# Substitutions in a nanobody directed at an FkbM methyltransferase

The surface covered by the nanobody consisted of two helical segments and their neighboring loops, rich in charged side chains and exposed backbone. It belonged to a methyltransferase FkbM domain-containing protein from the Terrabacteria group.

Target sequence: MRGTYIGRDRMLIDLVYGGMLVVPADDYSLMPALTTWGAIEPPLTKFFASSVKPGHTIVDIGANVGYFTVLAAKLIGTEGRIIAFEANPTTCELLKDNLSLNWLTDHDITVRTEAAYSENTSVKFYASAKFVGDSSIQERPTHAHRLDDVTTIEVPAVKLDDALKDVPVIDLLKIDIEGGEYHAFTGMMQLIREDRIRRIVFEWNAIMLGADTERFAAVLRTIRDECGGTFHALNQEGQPSPISIDELEKIPFYPFAVIEL

Starting nanobody (VHH): QVQLQESGGGLVQAGGSLRLSCAASERISSLRLMGWYRQAPGKEREFVATIRSQGYISYADSVKGRFTISRDNAKNTVYLQMNSLKPEDTAVYYCAAVQRYEGYTYWYWGQGTQVTVSS

Folding the sequences together gives this model.
């Protein structure tokens, strides 16, 4: 057990990689695994540990409560840089609290409150009360979460090409935004064409992508054919192995795909 | 360290052509990427064209169809053929190279060559 209830609907988690994280005690998406093992997404956690180096620049799109943001900060040290995006305002405040909780004041960490999108605008955002990890610009099917309260809010949205234009190198960019990936990728294609991003970790979720699924696959093919991107799937040990876009399209959900650029 | 030397800039009339050259101090086949960027007075540096070691080529939308990037591995040189030049193409053109080593990415830049397109 790595979780302690600290009152006010909050659980304090002792993280497997060191440090601490505060999560909502009534969160069904992250809190159970965090209280049990002090970790989420073991394959991705292992991949970060093996791939992220001191001095790297990390971009965390859909940073949530900051599990991977805090992990990245510990791996890169004070010479590295993190730019984290979290569009859910309530979750973003927890993210900032968790950065302070881990004494990261001497680290170069920027928190942005915009959604990653295909244009600079405002978008609808479906904020989950009971499944904090499920908030998205995509509406979930109505039968998916009977125990949840979902609210619709307007949030600012930006192209990553504009928001990150002054970042010369991104060593790892993580996108986990529950079906918004088509729009986020479309908005960062200039960064990819300029060879500014070395690796991208993303989730393939055809259910949440919905009508965008075919268009997202076309963007992935553009990255392969125009930029020489190669695609990999992480196994349970966080080790990448090649996968084709055709193979990925046959799967309704794969949480840990990697593009090497 | 990779050293880059640009040449071929100059003054040209609108509608004209120039060819820029960038000589590298290391084998260009071993570099991840070479490319061209430009900066007009008072503006930010912008992407023009890149060629990757595997042969993948990318262009900025503003130059697509008018500019062609190519390389000559034997001469360790990357070229930018600029056709149908416009006054908006006036800038200092910088050669860039990318090297990846032990999990880190390094960018190298030349000193730049001036291109001026008169109307």
């Amino acid at each position: 057990m790595r979780g302690t209830y600290i009152g006010r609907d909050r659980m304090l988690i002792d993280l497997v990689y060191g440090g601490m994280l505060v999560v909502p005690a009534d969160d069904y998406s992250l809190m159970p695994a965090l209280t049990t093992w002090g970790a989420i997404e073991p394959p991705l956690t292992k991949f970060f540990a093996s791939s992220v180096k001191p001095g790297h620049t990390i971009v965390d799109i859909g940073a949530n409560v900051g599990y991977f943001t805090v992990l990245a900060a510990k791996l890169i040290g004070t010479e590295g840089r993190i730019i984290a995006f979290e569009a859910n305002p309530t979750t973003c405040e927890l993210l900032k609290d968790n950065l302070s909780l881990n004494w990261l004041t001497d680290h170069d960490i920027t928190v942005r409150t915009e959604a990653a999108y295909s244009e600079n605008t405002s978008v609808k955002f479906y904020a989950s009360a009971k499944f904090v990890g499920d908030s998205s610009i995509q509406e979930r099917p109505t039968h998916a979460h009977r125990l949840d309260d979902v609210t619709t809010i307007e949030v600012p949205a930006v192209k990553l090409d504009d928001a990150l234009k002054d970042v010369p190198v991104i060593d790892l960019l993580k996108i986990d935004i529950e079906g918004g990936e088509y729009h986020a990728f479309t908005g960062m294609m200039q960064l990819i064409r300029e060879d500014r991003i070395r690796r991208i970790v993303f989730e393939w979720n055809a259910i949440m992508l919905g009508a965008d699924t075919e268009r997202f696959a076309a963007v992935l093919r553009t990255i392969r054919d125009e930029c020489g991107g190669t695609f990999h799937a992480l196994n349970q040990e966080g080790q990448p192995s090649p996968i084709s876009i055709d193979e990925l399209e046959k799967i309704p959900f794969y949480p840990f795909a990697v593009i090497e650029l | 360290q990779v050293q880059l030397q640009e040449s071929g800039g100059g003054l040209v009339q609108a509608g004209g052509s120039l060819r820029l050259s960038c000589a590298a101090s290391e084998r260009i086949s071993s570099l991840r990427l070479m490319g061209w960027y430009r900066q007009a007075p008072g503006k930010e540096r912008e992407f023009v064209a890149t060629i990757r070691s595997q042969g993948y080529i990318s262009y900025a939308d503003s130059v697509k169809g008018r500019f062609t990037i190519s390389r000559d591995n034997a001469k360790n040189t990357v070229y930018l053929q600029m056709n149908s030049l416009k006054p908006e193409d006036t800038a200092v053109y910088y050669c860039a190279a990318v090297q990846r080593y032990e999990g880190y990415t390094y960018w190298y830049w030349g000193q730049g060559t001036q291109v001026t397109v008169s109307s």

All structures, and all judgments of whether binding rose, fell or held, were computed rather than measured. Numbering is sequential along each chain and follows no antibody scheme.

In the starting model, binder R32 (CDR1), R52 (CDR2) and R100 (CDR3) converged on target D195. CDR2 also covered target residues D225 to G228, while CDR3 reached target K53, P54, H56 and V169.

## Y104L

For Y104L, predicted binding to the target was far lower than for the starting design. The CDR3 tyrosine had rested against target K53 and H56 and hydrogen-bonded to the backbone of P54. Leucine held no stable contact, probably because it lacks the reach, flat ring and hydroxyl of tyrosine.

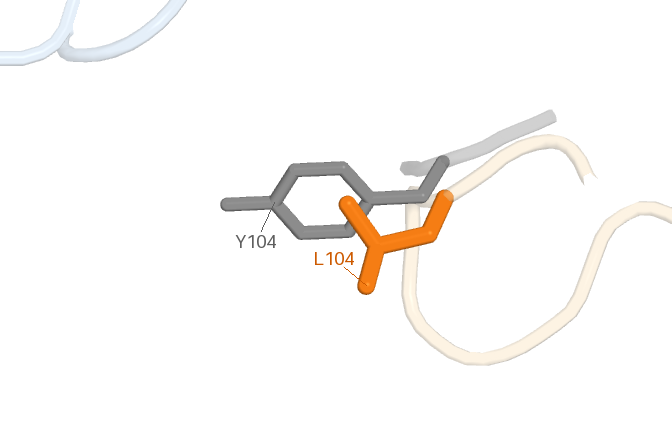
Y104L, with the old binder laid onto the new pose, the old side chain in gray and the new in orange; target residues, blue elsewhere, are too distant to be drawn. Each close-up shows one of several predicted models, with close polar atoms joined by dashes; the text goes by what most predictions agree on, which may be fewer bonds.

## T105V

For the T105V variant, the computed strength of binding shrank sharply. Valine lay against target V169 just as the CDR3 threonine had. Contacts shifted elsewhere, with binder R52 losing its hydrogen bond to the backbone of target R193 and binder S58 gaining one to that residue. The two side chains are similar in size, which suggests a role for the hydroxyl, although it had no target partner at this stage.

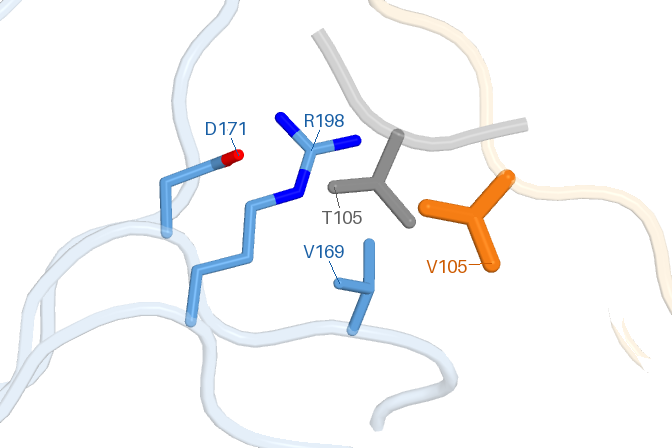
T105V with target V169, D171 and R198.

## L33G + R100F

Against the target, the L33G + R100F variant was predicted to perform better than the starting design, and it became the current lead. Glycine removed a CDR1 contact with target D195. In CDR3, phenylalanine gave up the arginine's salt bridge to D195 and hydrogen bond to the backbone of target L261, but stayed against target R198 without bringing a like charge. Binder T105 gained a hydrogen bond to R198 as G103 lost one, and binder R32 now lay close to R198. This candidate could not show which substitution supplied the gain.

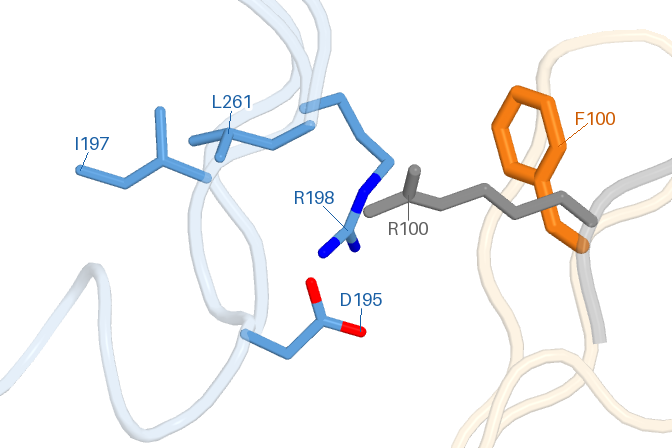
R100F with target D195, I197, R198 and L261.

## T105F

T105F pushed predicted binding steeply downward from the current lead. Threonine had touched target V169 and hydrogen-bonded to R198, whereas the variant could not be placed reliably on the target. A phenyl ring cannot make that bond and may be too large for the site.

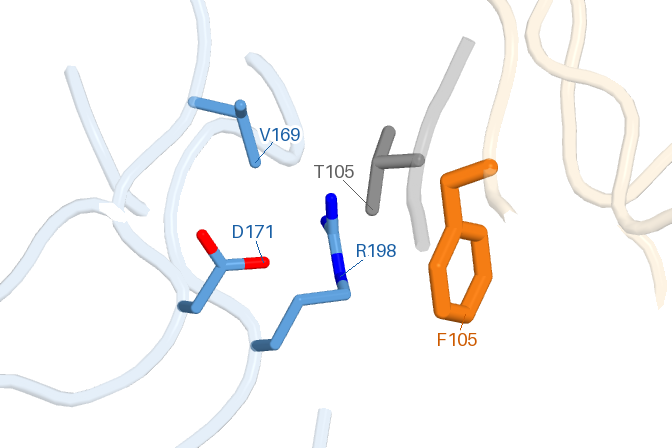
T105F laid onto the earlier design's pose, with target V169, D171 and R198.

## R32Y

For R32Y, modelled binding was much lower. The CDR1 arginine had formed a salt bridge with target D195 and a hydrogen bond to the L261 backbone, and no dependable complex emerged with tyrosine. These interactions apparently outweighed any cost of holding a positive charge beside target R198.

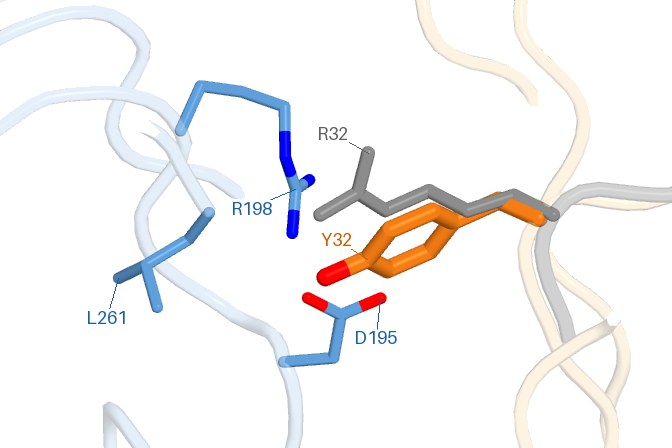
R32Y laid onto the earlier design's pose, with target D195, R198 and L261.

## S58N

With S58N, the predicted strength of binding grew, and the substitution was carried forward. Serine at this CDR2 position had simply rested against target R193. Asparagine kept that contact and added hydrogen bonds to R193 and the backbone of target E226. Its longer, neutral amide thus linked the two helical segments, which plausibly outweighed contacts lost by binder R52 and Y56.

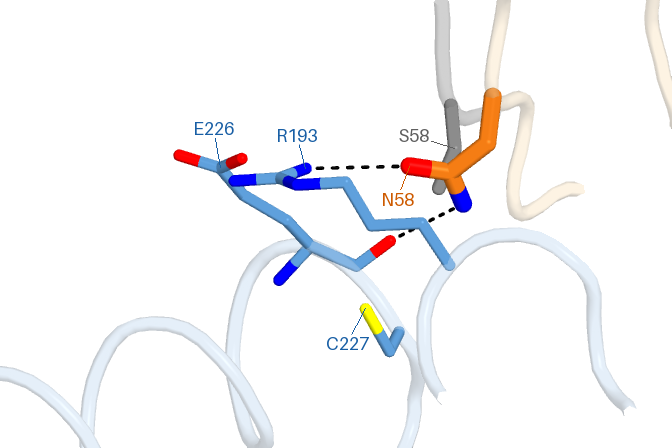
S58N with target R193, E226 and C227.

## E102D + Y104R

The E102D + Y104R candidate performed far worse than the current lead in the predictions. In CDR3, the backbone hydrogen bond from position 102 to target K53 disappeared. Arginine at 104 still bonded to the backbone of target P54 but lost the tyrosine's packing against K53, P54 and H56. Keeping that hydrogen bond was not enough, though either substitution could have caused the decline.

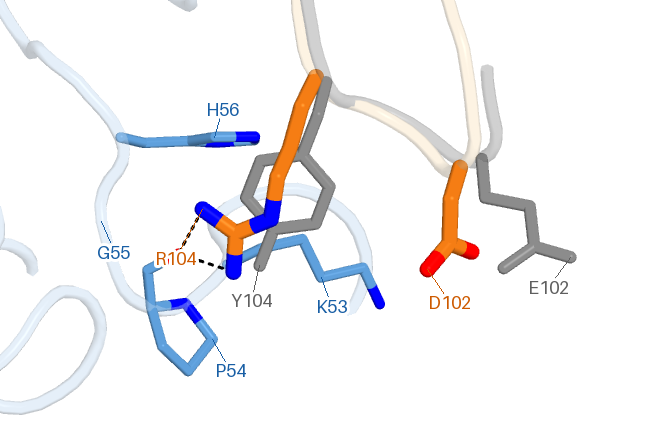
E102D + Y104R with target K53, P54, G55 and H56.

## E102Y

E102Y moved expected binding downward. The backbone hydrogen bond to target K53 gave way to a glancing contact, while target R198 lost its packing with binder R32 and its hydrogen bond with binder T105. Because the glutamate had bonded through its main chain, the bulky replacement may have acted by shifting CDR3.

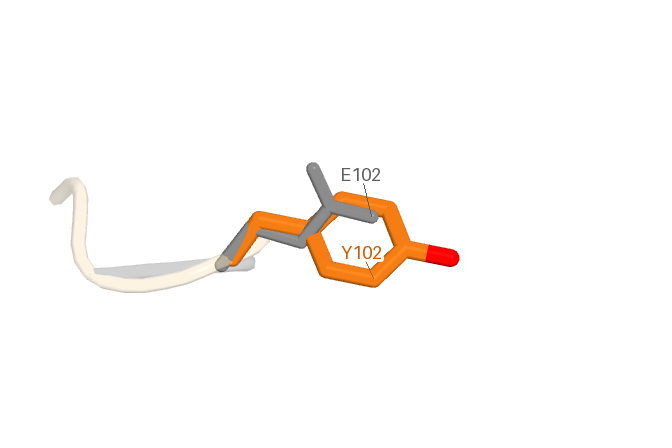
E102Y, with no target residue near enough to be drawn.

## R52N + T105L

For R52N + T105L, computed binding was far lower, and no reliable binding geometry was found. Binder R52 had paired with target D195 and bonded to the C227 backbone, while binder T105 had engaged target V169 and R198. Asparagine lacks the charge and length of arginine, and leucine lacks a hydroxyl, so both could have contributed.

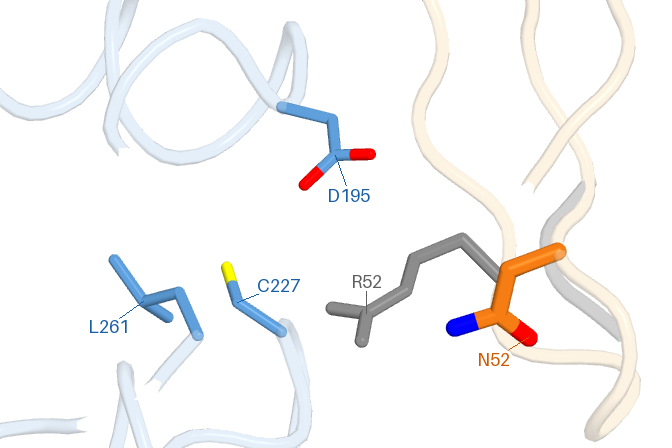
R52N laid onto the earlier design's pose, with target D195, C227 and L261.

## W107F

For the W107F variant, the modelled strength of binding shrank greatly. The CDR3 tryptophan had only grazed target P168 and V169, and phenylalanine settled against V169. The contacts did not explain the loss; the larger indole may help to support the nanobody's own loop.

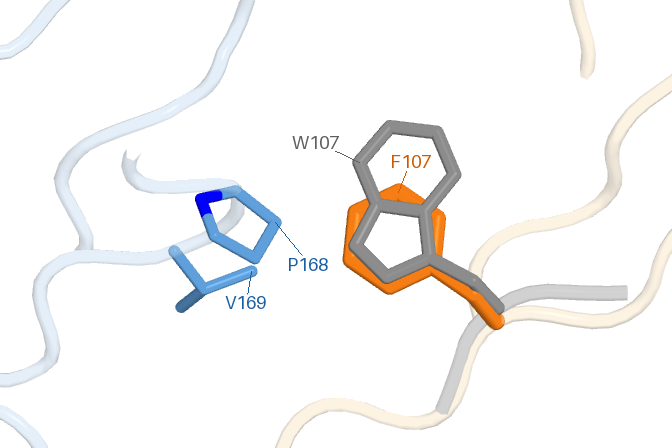
W107F with target P168 and V169.

## T50I

The T50I candidate was predicted to outperform the current lead and replaced it. Threonine in CDR2 had brushed target R193, and isoleucine made similarly faint contact with R193, E194 and D195. Nearby, binder R52 regained its hydrogen bond to the target I192 backbone and its contact with C227, and binder Y56 gained contact with target D225. The larger hydrophobic side chain may have helped indirectly, by positioning these neighbors.

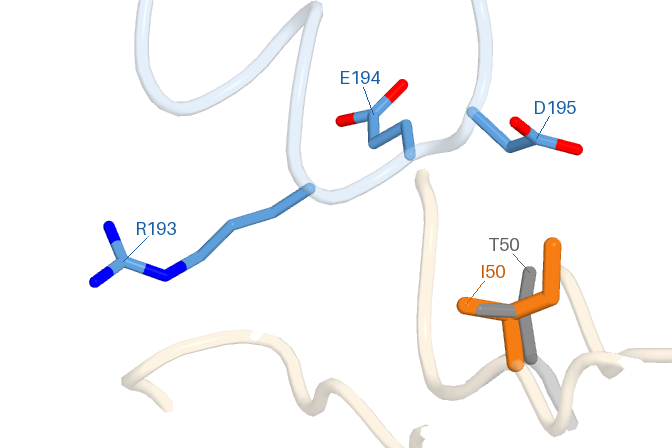
T50I with target R193, E194 and D195.

## R52L

R52L drove predicted binding far downward and left the nanobody without a trustworthy placement. Arginine had formed a salt bridge with target D195 and hydrogen bonds to the backbones of I192, R193 and C227. A guanidinium group suits such a cluster of carboxylate and carbonyl oxygens, and leucine presumably failed because it can satisfy none of them.

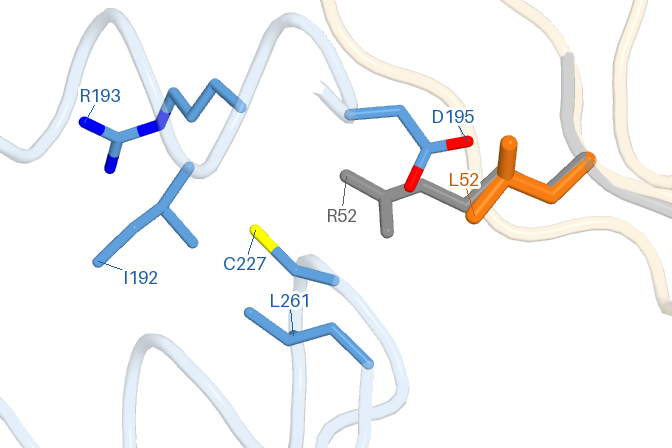
R52L laid onto the earlier design's pose, with target I192, R193, D195, C227 and L261.

## G103T

For G103T, predicted binding was roughly steady, and the substitution was not retained. Threonine preserved the CDR3 backbone hydrogen bond to target H56 and added one from its side chain. Binder Y37 also gained a bond to target E194, but binder N58 lost its bond to target E226 and binder Y104 its contact with target K53. Gains and losses may have cancelled.

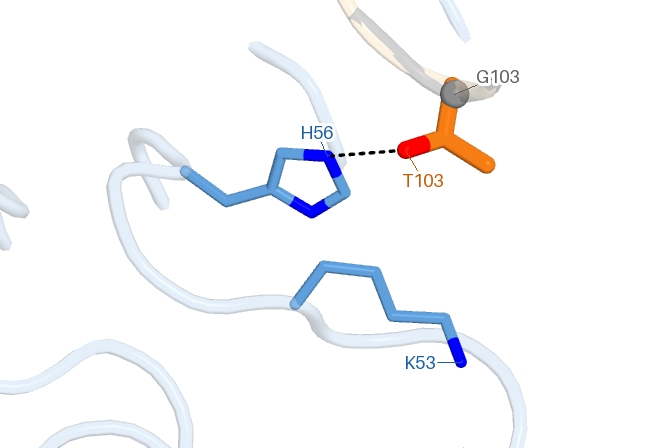
G103T with target K53 and H56.

## F100R

With the reversion F100R, the computed strength of binding persisted at about the same level, and the current lead kept phenylalanine. Arginine recovered its salt bridge to target D195 and its bond to the L261 backbone, again placing a like charge near R198. Binder R32 in turn stopped packing against D195 and R198. The even trade hints that L33G mattered to the earlier joint gain, although it was never tested alone and the background had since changed.

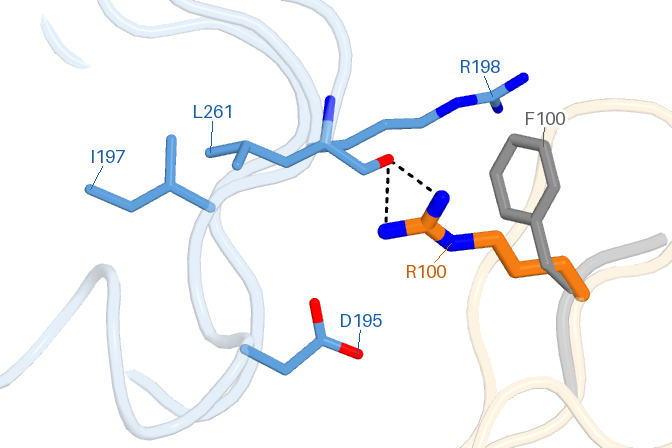
F100R with target D195, I197, R198 and L261.

## Y56T + N58E

Against the target, Y56T + N58E was predicted to fare far worse than the current lead, and its bound position was uncertain. In CDR2, tyrosine had lain across target D225 to G228, and asparagine had touched R193 and bonded to the E226 backbone. Threonine would cover less of that surface, and glutamate might be repelled by its acidic residues, but the two effects were not separated.

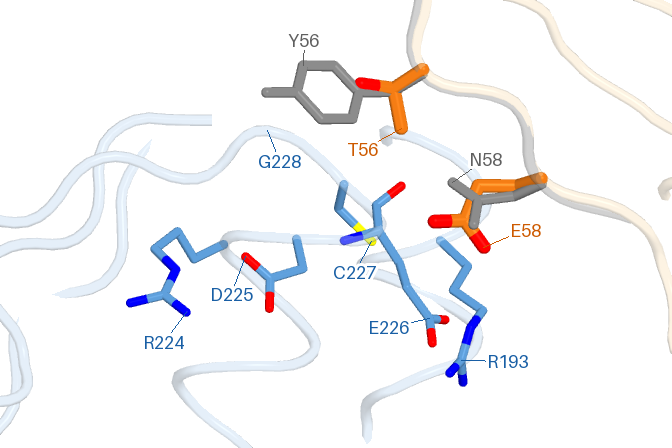
Y56T + N58E laid onto the earlier design's pose, with target R193 and R224 to G228.

## Y104D

Y104D sent modelled binding sharply downward, with no credible bound arrangement. Tyrosine had spanned target K53, P54 and H56 and hydrogen-bonded to the P54 backbone. The short, charged aspartate probably could replace neither the ring's surface nor its donor hydroxyl, despite the positive lysine nearby.

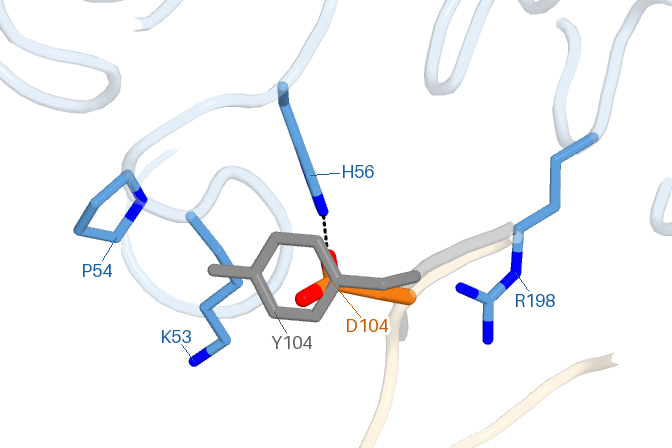
Y104D with target K53, P54, H56 and R198.

## N58I

For N58I, expected binding was far lower. Isoleucine still lay against target R193 but lost the hydrogen bond to the E226 backbone. Binder R52 also lost contact with target I192 and its packing against C227, and binder Y56 withdrew from target D225. Nonpolar bulk appeared to be a poor replacement for the amide between these helices.

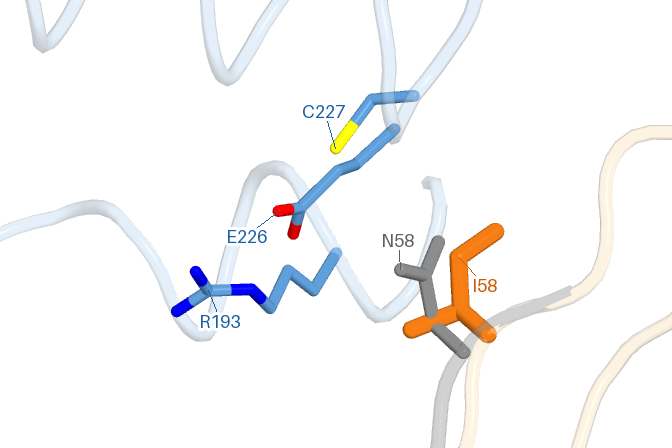
N58I with target R193, E226 and C227.

## L33G + T50I + S58N + R100F

The best design overall combined L33G + T50I + S58N + R100F. It was predicted to bind far better than the starting nanobody, and its interface was modelled with confidence.

Final nanobody: QVQLQESGGGLVQAGGSLRLSCAASERISSLRGMGWYRQAPGKEREFVAIIRSQGYINYADSVKGRFTISRDNAKNTVYLQMNSLKPEDTAVYYCAAVQFYEGYTYWYWGQGTQVTVSS

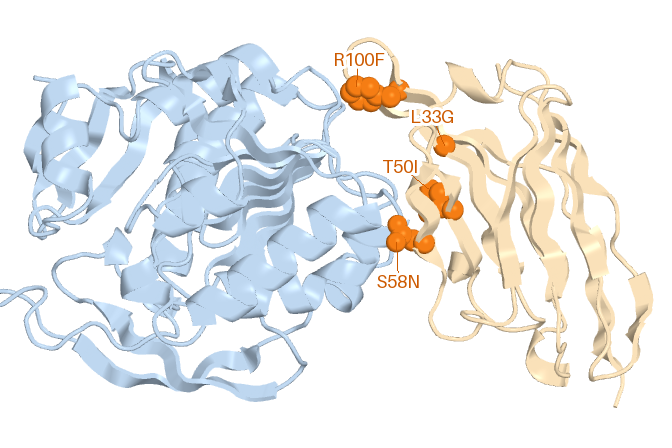
The final complex, with the target in pale blue, the binder in pale orange and the side chains that differ from the start as orange spheres.

The predictions favored arginines at binder positions 32 and 52, which paired with target D195 and bonded to nearby backbone. They also favored tyrosine at 104 against target K53, P54 and H56, the small, hydroxyl-bearing threonine at 105 beside target V169 and R198, and a neutral amide at 58 between target R193 and E226. Binder Y56 covered target D225 to G228, though it was never changed alone. Isoleucine at 50, glutamate at 102 and tryptophan at 107 were preferred, possibly for structural support. Position 100 accepted phenylalanine or arginine, and 103 accepted glycine or threonine.

The predictions disfavored replacing R32 or R52 with uncharged residues, removing the ring at 104, shrinking the ring at 107, introducing one at 102, and placing hydrophobic side chains at 58 or 105.